An aspartate on a helix of the target, a bacterial DUF2508 family protein, lay in a ring of hydrogen bonds from the second heavy-chain loop of the starting antibody Fv.

Target sequence: MFGKKKNPATYDEKYLLQELMMTKKAMYTAYSNLDNVTDPDLIDCYIYQLNSEQKRYNYLLAKAKESQLSASEF

Starting Fv: VH: DVKLVESGGGLVKLGGSLKLSCAASGFTFNQYYLSWVRQTPEKRLELVATISASGSLTYHPDTMKGRFTISRDNAKNTLYLQMSSLKSEDTALYYCAREYSKSVPGLAYWGQGTTLTVSS VL: DVVMTQTPLSLPVSLGDPASISCRSSQSLLFLPLFDRLHWYLQKPGQSPKLLIYKASTRASGVPDKFSGSGSGTDFTLKISRVEAEDQGVYFCSQSDWVPTTFGGGTKLEIK

Predicted starting complex, target first:
Amino acid sequence: MFGKKKNPATYDEKYLLQELMMTKKAMYTAYSNLDNVTDPDLIDCYIYQLNSEQKRYNYLLAKAKESQLSASEF
Amino acid sequence: DVKLVESGGGLVKLGGSLKLSCAASGFTFNQYYLSWVRQTPEKRLELVATISASGSLTYHPDTMKGRFTISRDNAKNTLYLQMSSLKSEDTALYYCAREYSKSVPGLAYWGQGTTLTVSS
Amino acid sequence: DVVMTQTPLSLPVSLGDPASISCRSSQSLLFLPLFDRLHWYLQKPGQSPKLLIYKASTRASGVPDKFSGSGSGTDFTLKISRVEAEDQGVYFCSQSDWVPTTFGGGTKLEIK
Repeated sequence: MFGKKKNPATYDEKYLLQELMMTKKAMYTAYSNLDNVTDPDLIDCYIYQLNSEQKRYNYLLAKAKESQLSASEF
Repeated sequence: DVKLVESGGGLVKLGGSLKLSCAASGFTFNQYYLSWVRQTPEKRLELVATISASGSLTYHPDTMKGRFTISRDNAKNTLYLQMSSLKSEDTALYYCAREYSKSVPGLAYWGQGTTLTVSS
Repeated sequence: DVVMTQTPLSLPVSLGDPASISCRSSQSLLFLPLFDRLHWYLQKPGQSPKLLIYKASTRASGVPDKFSGSGSGTDFTLKISRVEAEDQGVYFCSQSDWVPTTFGGGTKLEIK
């Protein structure tokens, strides 16, 4: 019932974890900039970027769960 | 104080057209996404459309696509909803709404609404 | 679209008793490990919706502390510690994490 199946990280799993971290950083950066922006075109740009990165993060997180990597590390 | 005032509602025949307006004040209008939300006679709330701060990006749910067009005039601080091919299910109270903040897009500010009635 | 399921649809409550309303989303509403983009509204008769709770648990300005929100991910709860006559109305949850914004079906709270 309990206990995660533990496998050594494969080549694909290492890149998956790296991509998760990169996506998370991109989201934090866009989020931190948003409240300081006053130009409506740039506001649209940051909001679009946040939504895009959130979708990418959710996709990568689902793939990490399929490969039995721990999502709590991200 | 953030203020949103909807207008332009009324009685329209099936297949007719109507344009709603929302006059905004109390905030820097061109810095916020804005939305139209309707409340059906059964009191259900439905997003009708959302428009980006510049006005260049719009979203309409599939049930409204091709019939409803959201737009904004940032020089006049006014939001619009052009509706056409109206159906009986479009009868509702239409609200203009603004997000809480640029980074938290929950709809915090609502007008009093304007009523659209579609009759046969 | 993200489906928001509210229960119960009707909530009769004795004056002074606590109340609890559940909201479940078909997809996670967590915006990174920061907060959930889940919001609660009260609509009193004849009025527009008013924001009570945003980001799942933060009370909006002027909202009494008898209202509290909890939950994360897909399951959320609004609690009212002591129901008074002015708390009557329809409570809605909504999500703003996924486009389009979607609302729960509402919970009508009445003093019985």

Structures were computed, and the consequences of each mutation were deduced from the modelled interface, with nothing measured experimentally. Antibody residues are marked HC (heavy chain) or LC (light chain) and numbered sequentially along each chain; unmarked residues belong to the target. Each round altered the incumbent, the best design up to that point.

## Round 1: LC L32A

LC L32, in CDR-L1, rested against K24, M27, Y28 and Y57. Shortening it to alanine was predicted to be neutral, and the starting design remained the incumbent. The alanine kept only Y57 of these partners, but its backbone hydrogen-bonded to Q54, and LC L34 picked up M27. These gains may have offset the lost packing.

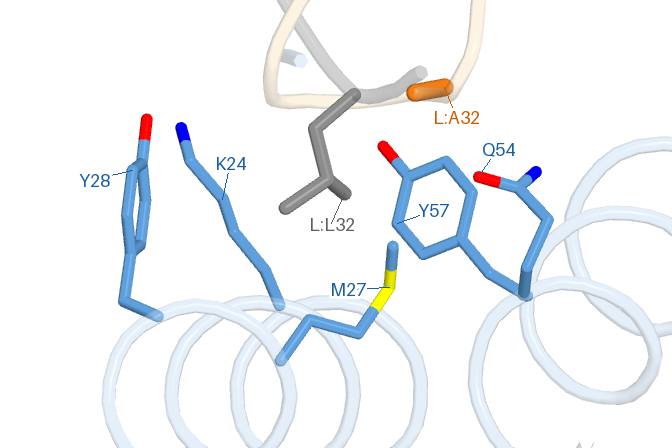
LC L32A with K24, M27, Y28, Q54 and Y57, showing the old side chain in gray, the new one in orange and target residues in blue. Throughout, dashed lines are the polar contacts of just the one model drawn; the description keeps to bonds found in a majority of the models.

## Round 2: HC A53W

Tryptophan replaced HC A53, a CDR-H2 residue that sat against P40 and I43 and hydrogen-bonded to D44 through its backbone. The mutation was predicted to impair binding severely and was discarded. The variant could not be placed reliably on the target, so its contacts were unknown. An indole was probably too large for a space that suited a methyl group.

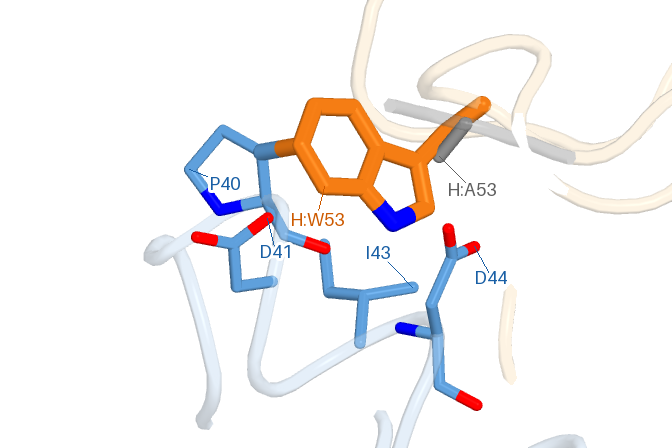
HC A53W beside P40, D41, I43 and D44.

## Round 3: HC S52F

The neighboring HC S52, which hydrogen-bonded to D44, became phenylalanine. This was expected neither to help nor to hurt, and serine stayed. The ring lay against D44 and I47, and LC W98 also reached I47, while HC Y33 lost I47 and HC A53 lost I43. New packing apparently balanced what was given up.

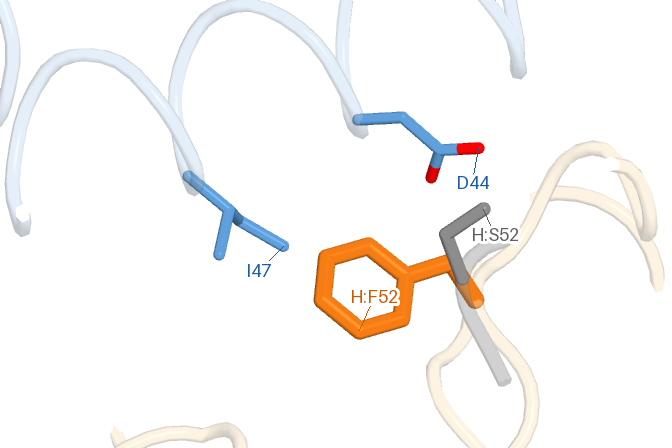
HC S52F with D44 and I47.

## Round 4: HC G55F

HC G55, in the same loop, only grazed D44. Phenylalanine there was predicted to be neutral and was not retained. It too scarcely reached D44, suggesting that the added bulk lay outside the interface. Shifts elsewhere, including a hydrogen bond from HC S54 to D41, brought no net advantage.

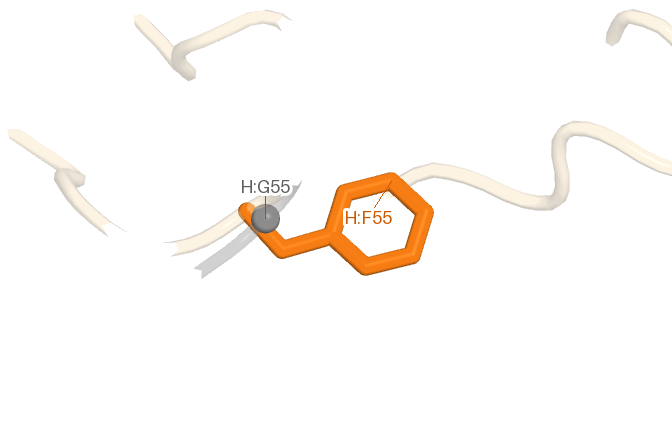
HC G55F, with no target residue near enough to be drawn.

## Round 5: LC W98Q

LC W98, in CDR-L3, leaned on N58 and was changed to glutamine. The calculation favored neither version, so the incumbent stood. The glutamine hydrogen-bonded to the target's K55, seemingly an even trade of aromatic packing for a polar contact.

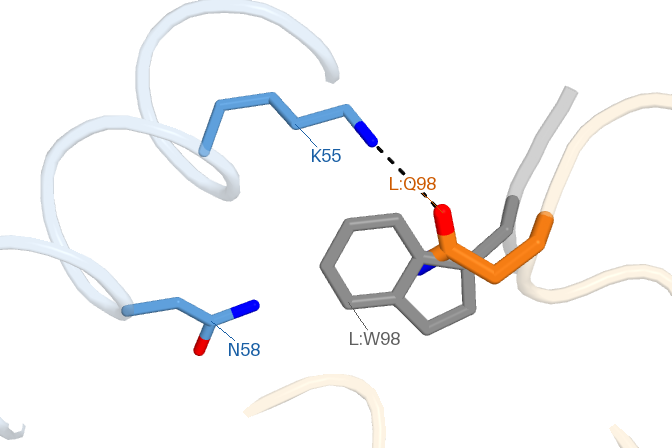
LC W98Q near target residues K55 and N58.

## Round 6: LC F31Y

LC F31, in CDR-L1, contacted M27, L50 and Q54. Adding a hydroxyl to make tyrosine was predicted to leave binding about the same, and phenylalanine was kept. The new ring held M27 and Q54 but lost L50, while LC P33 gained Y28. Either aromatic residue appeared to suit this surface.

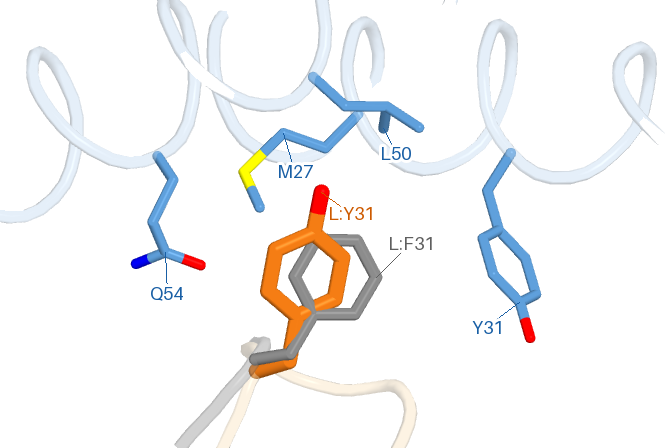
LC F31Y among target residues M27, Y31, L50 and Q54.

## Round 7: HC S52K

HC S52, still hydrogen-bonded to D44, was next mutated to lysine. The change was predicted to diminish binding and was dropped. The lysine lay along D44 and Y48, but hydrogen-bonded to Y48 instead of pairing with the carboxylate. Since phenylalanine had been tolerated, neither size nor loss of the serine's bond was a sufficient explanation. Confining a positive charge without a salt bridge may have been the cost.

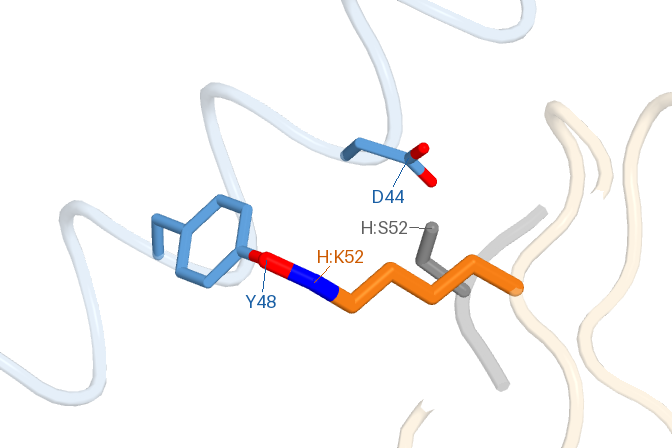
HC S52K with D44 and Y48.

## Round 8: HC K102P

HC K102, in CDR-H3, stretched across L34, D35 and I43 and hydrogen-bonded to the backbone of V37. Its replacement by proline was disfavored by the calculation, and lysine remained. Proline made only glancing contact with L34, I43 and I47. It presumably lacked the reach to cover this patch, and it had no donor to offer V37.

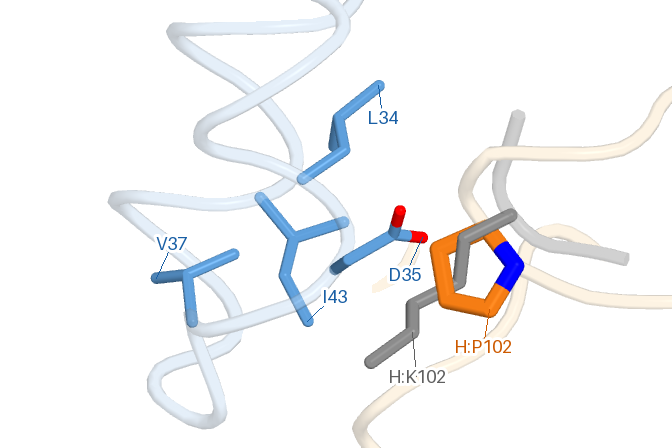
HC K102P with L34, D35, V37 and I43.

## Round 9: HC L57S

HC L57, in CDR-H2, merely brushed Y48 and was changed to serine. The mutation was predicted to improve binding, and the variant became the incumbent. Serine both touched Y48 and hydrogen-bonded to it. Farther away, the backbone of LC D97 bonded to N51, and LC W98 settled against I47 and L50. A small polar residue may have let both chains seat better along this helix.

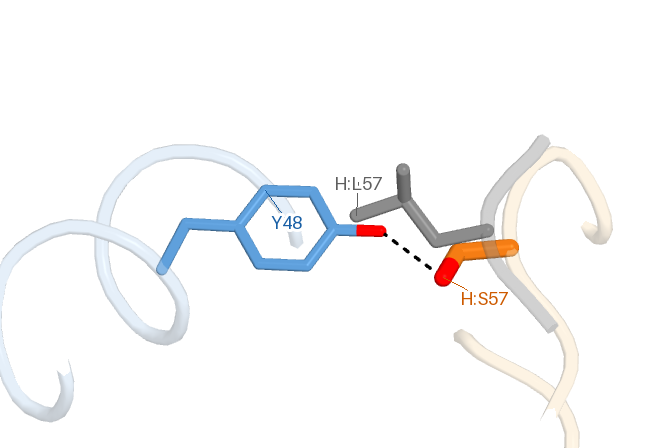
HC L57S beside Y48.

## Round 10: LC L32G

In the new incumbent, LC L32 touched Y57 and made a backbone hydrogen bond to Q54. Reducing it to glycine was predicted to be beneficial, and the mutation was carried forward with HC L57S. Glycine itself hardly met M27, Q54 or Y57, but LC P33 now lay against Y57, and LC K55 hydrogen-bonded to the target's Y31. Backbone freedom may have allowed the loop to resettle. That would fit the neutral result for alanine, although alanine had been tried before HC L57S was present.

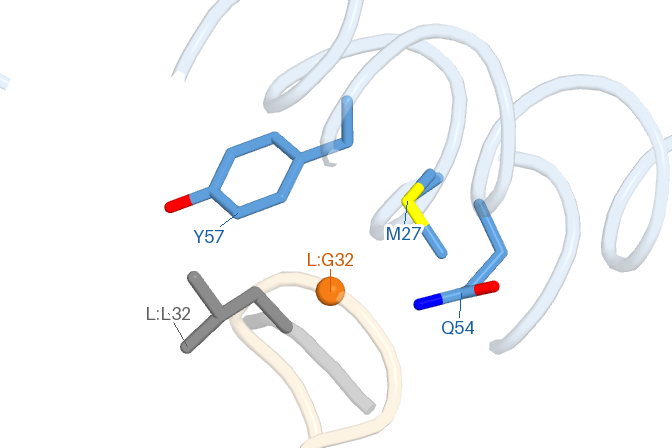
LC L32G with M27, Q54 and Y57.

## Round 11: LC K55I

LC K55, the CDR-L2 residue now bonded to the target's Y31, was changed to isoleucine. This was expected to hurt greatly and was rejected. Isoleucine found no stable partner on the target. HC S103 also lost its backbone bond to Y31, LC L34 lost M27, and contact with the target's L34 passed from HC K102 to HC S103. The lysine's long reach and terminal donor probably helped hold the surrounding loops in register with the target.

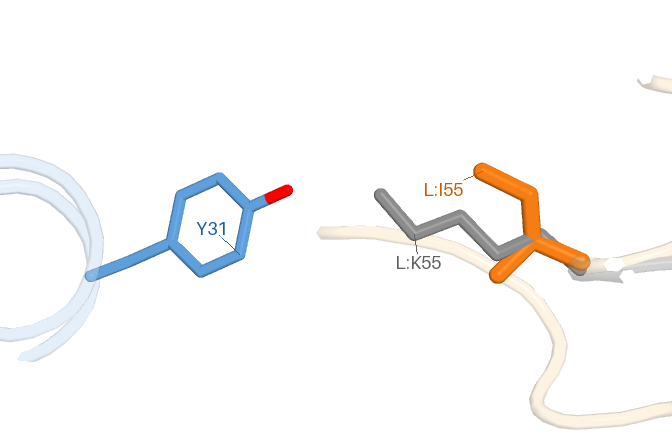
LC K55I beside the target's Y31.

## Round 12: HC Y33P

HC Y33, in CDR-H1, rested on I47. Proline in its place was predicted to be deleterious, leaving the incumbent unchanged. Contact with I47 became marginal, HC A53 lost I43, and HC S56 lost its hydrogen bond to D44. Removing the ring, or constraining the backbone, likely unsettled the adjacent CDR-H2 as well.

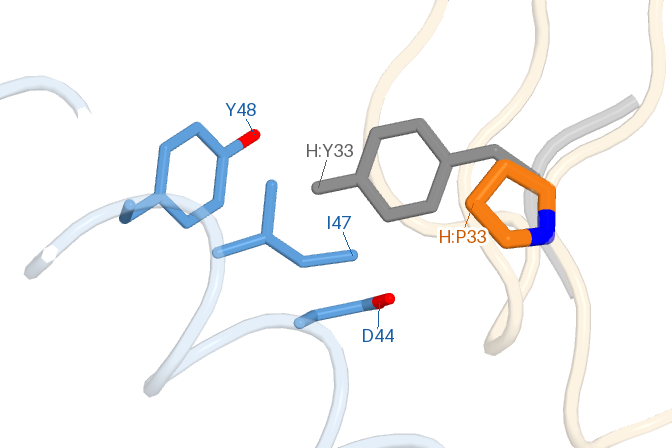
HC Y33P with D44, I47 and Y48.

## Round 13: HC S103D

HC S103, in CDR-H3, hydrogen-bonded to D35 and engaged the target's Y31 through both packing and a backbone hydrogen bond. Mutation to aspartate was strongly disfavored by the calculation and was not adopted. No trustworthy arrangement of the complex emerged. A plausible cause was repulsion, since a hydroxyl able to donate to D35 had been replaced by a like charge.

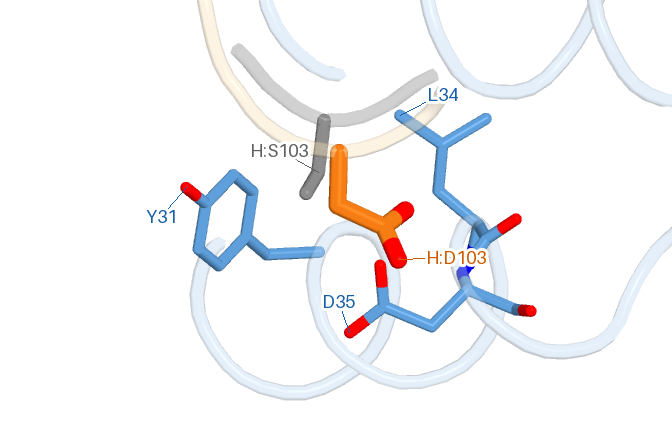
HC S103D laid onto the incumbent's pose, with target residues Y31, L34 and D35.

## Round 14: HC N30L

HC N30, in CDR-H1, touched P40 and was exchanged for leucine. The mutation was predicted to be neutral and was left behind. Leucine touched P40 too, suggesting that this contact depended little on the polarity of the side chain.

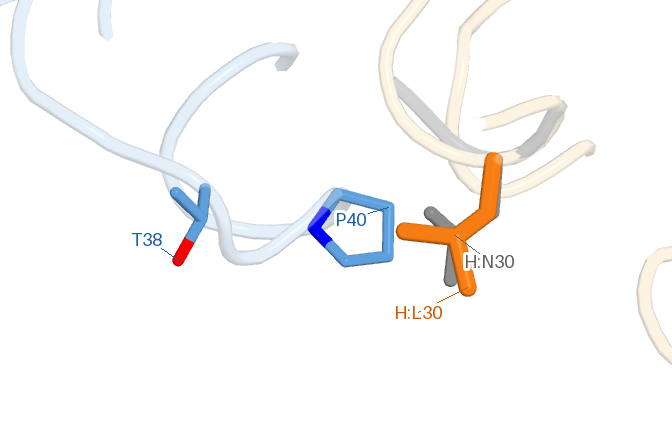
HC N30L near T38 and P40.

## Round 15: HC Y33W

The ring of HC Y33, lying on I47, was enlarged to that of tryptophan. Predicted binding was essentially unchanged, so tyrosine stayed. Tryptophan kept I47, reached Y48 and hydrogen-bonded to D44, but HC S56 lost its own bond to D44 and HC A53 lost I43. The larger ring seemed to gain contacts at its neighbors' expense.

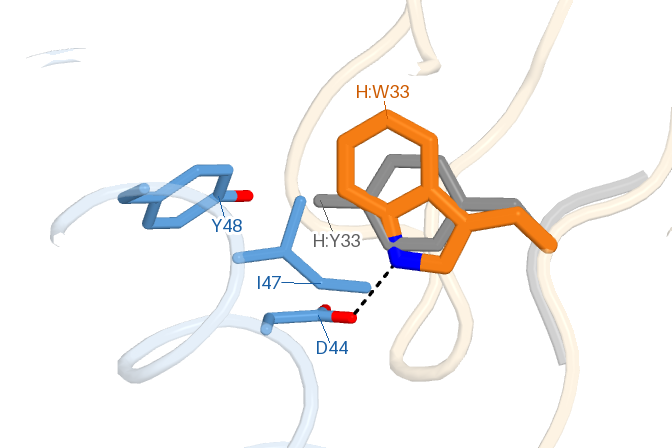
HC Y33W with D44, I47 and Y48.

## Round 16: HC Y33E

Glutamate was substituted for the same HC Y33 over I47. It was predicted to diminish binding sharply and was rejected. The glutamate still touched I47, but LC W98 lost I47 and L50, and LC D97 traded its backbone bond to N51 for a bond to Q54. A carboxylate was probably ill suited to a position beside hydrophobic I47 and acidic D44.

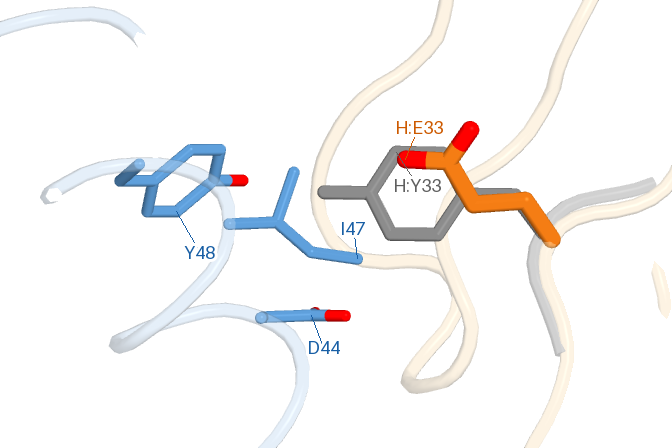
HC Y33E with D44, I47 and Y48.

## The resulting design and the target's preferences

The best design carried HC L57S and LC L32G, and was predicted to bind far better than the starting Fv.

Final Fv: VH: DVKLVESGGGLVKLGGSLKLSCAASGFTFNQYYLSWVRQTPEKRLELVATISASGSSTYHPDTMKGRFTISRDNAKNTLYLQMSSLKSEDTALYYCAREYSKSVPGLAYWGQGTTLTVSS VL: DVVMTQTPLSLPVSLGDPASISCRSSQSLLFGPLFDRLHWYLQKPGQSPKLLIYKASTRASGVPDKFSGSGSGTDFTLKISRVEAEDQGVYFCSQSDWVPTTFGGGTKLEIK

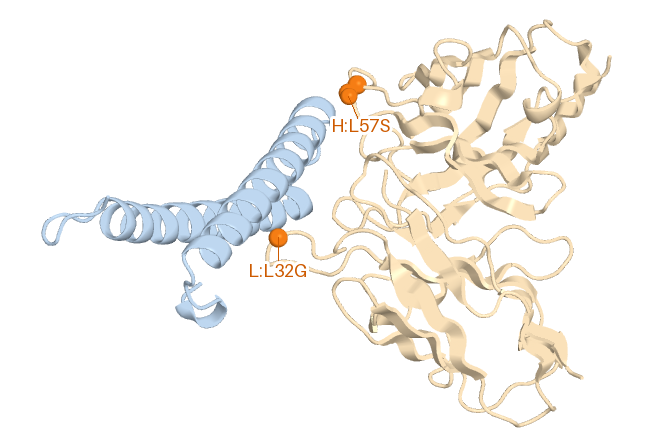
The whole final complex, with the target in pale blue, the Fv in pale orange and the side chains that differ from the start as orange spheres.

The predictions favored a binder that surrounded D44 with neutral hydrogen-bond donors, here HC S52, HC S54 and HC S56, although phenylalanine could stand in at HC 52. They called for a small residue at HC 53 against P40 and I43, serine over leucine at HC 57 beside Y48, and an aromatic ring at HC 33 over I47. Around the target's Y31, D35 and V37, they favored long lysines at LC 55 and HC 102 and a small hydroxyl at HC 103. In CDR-L1, they preferred glycine at LC 32, with an aromatic residue at LC 31 joining LC P33 and LC L34 to cover the surface around M27 and Y28.

HC 30, HC 55 and LC 98 each tolerated the one substitution tried, without benefit. The changes to avoid, according to the calculation, were bulk at HC 53, lysine at HC 52, proline at HC 33 or HC 102, a short hydrophobic side chain at LC 55, and acidic residues at HC 33 or HC 103, close to the target's own aspartates.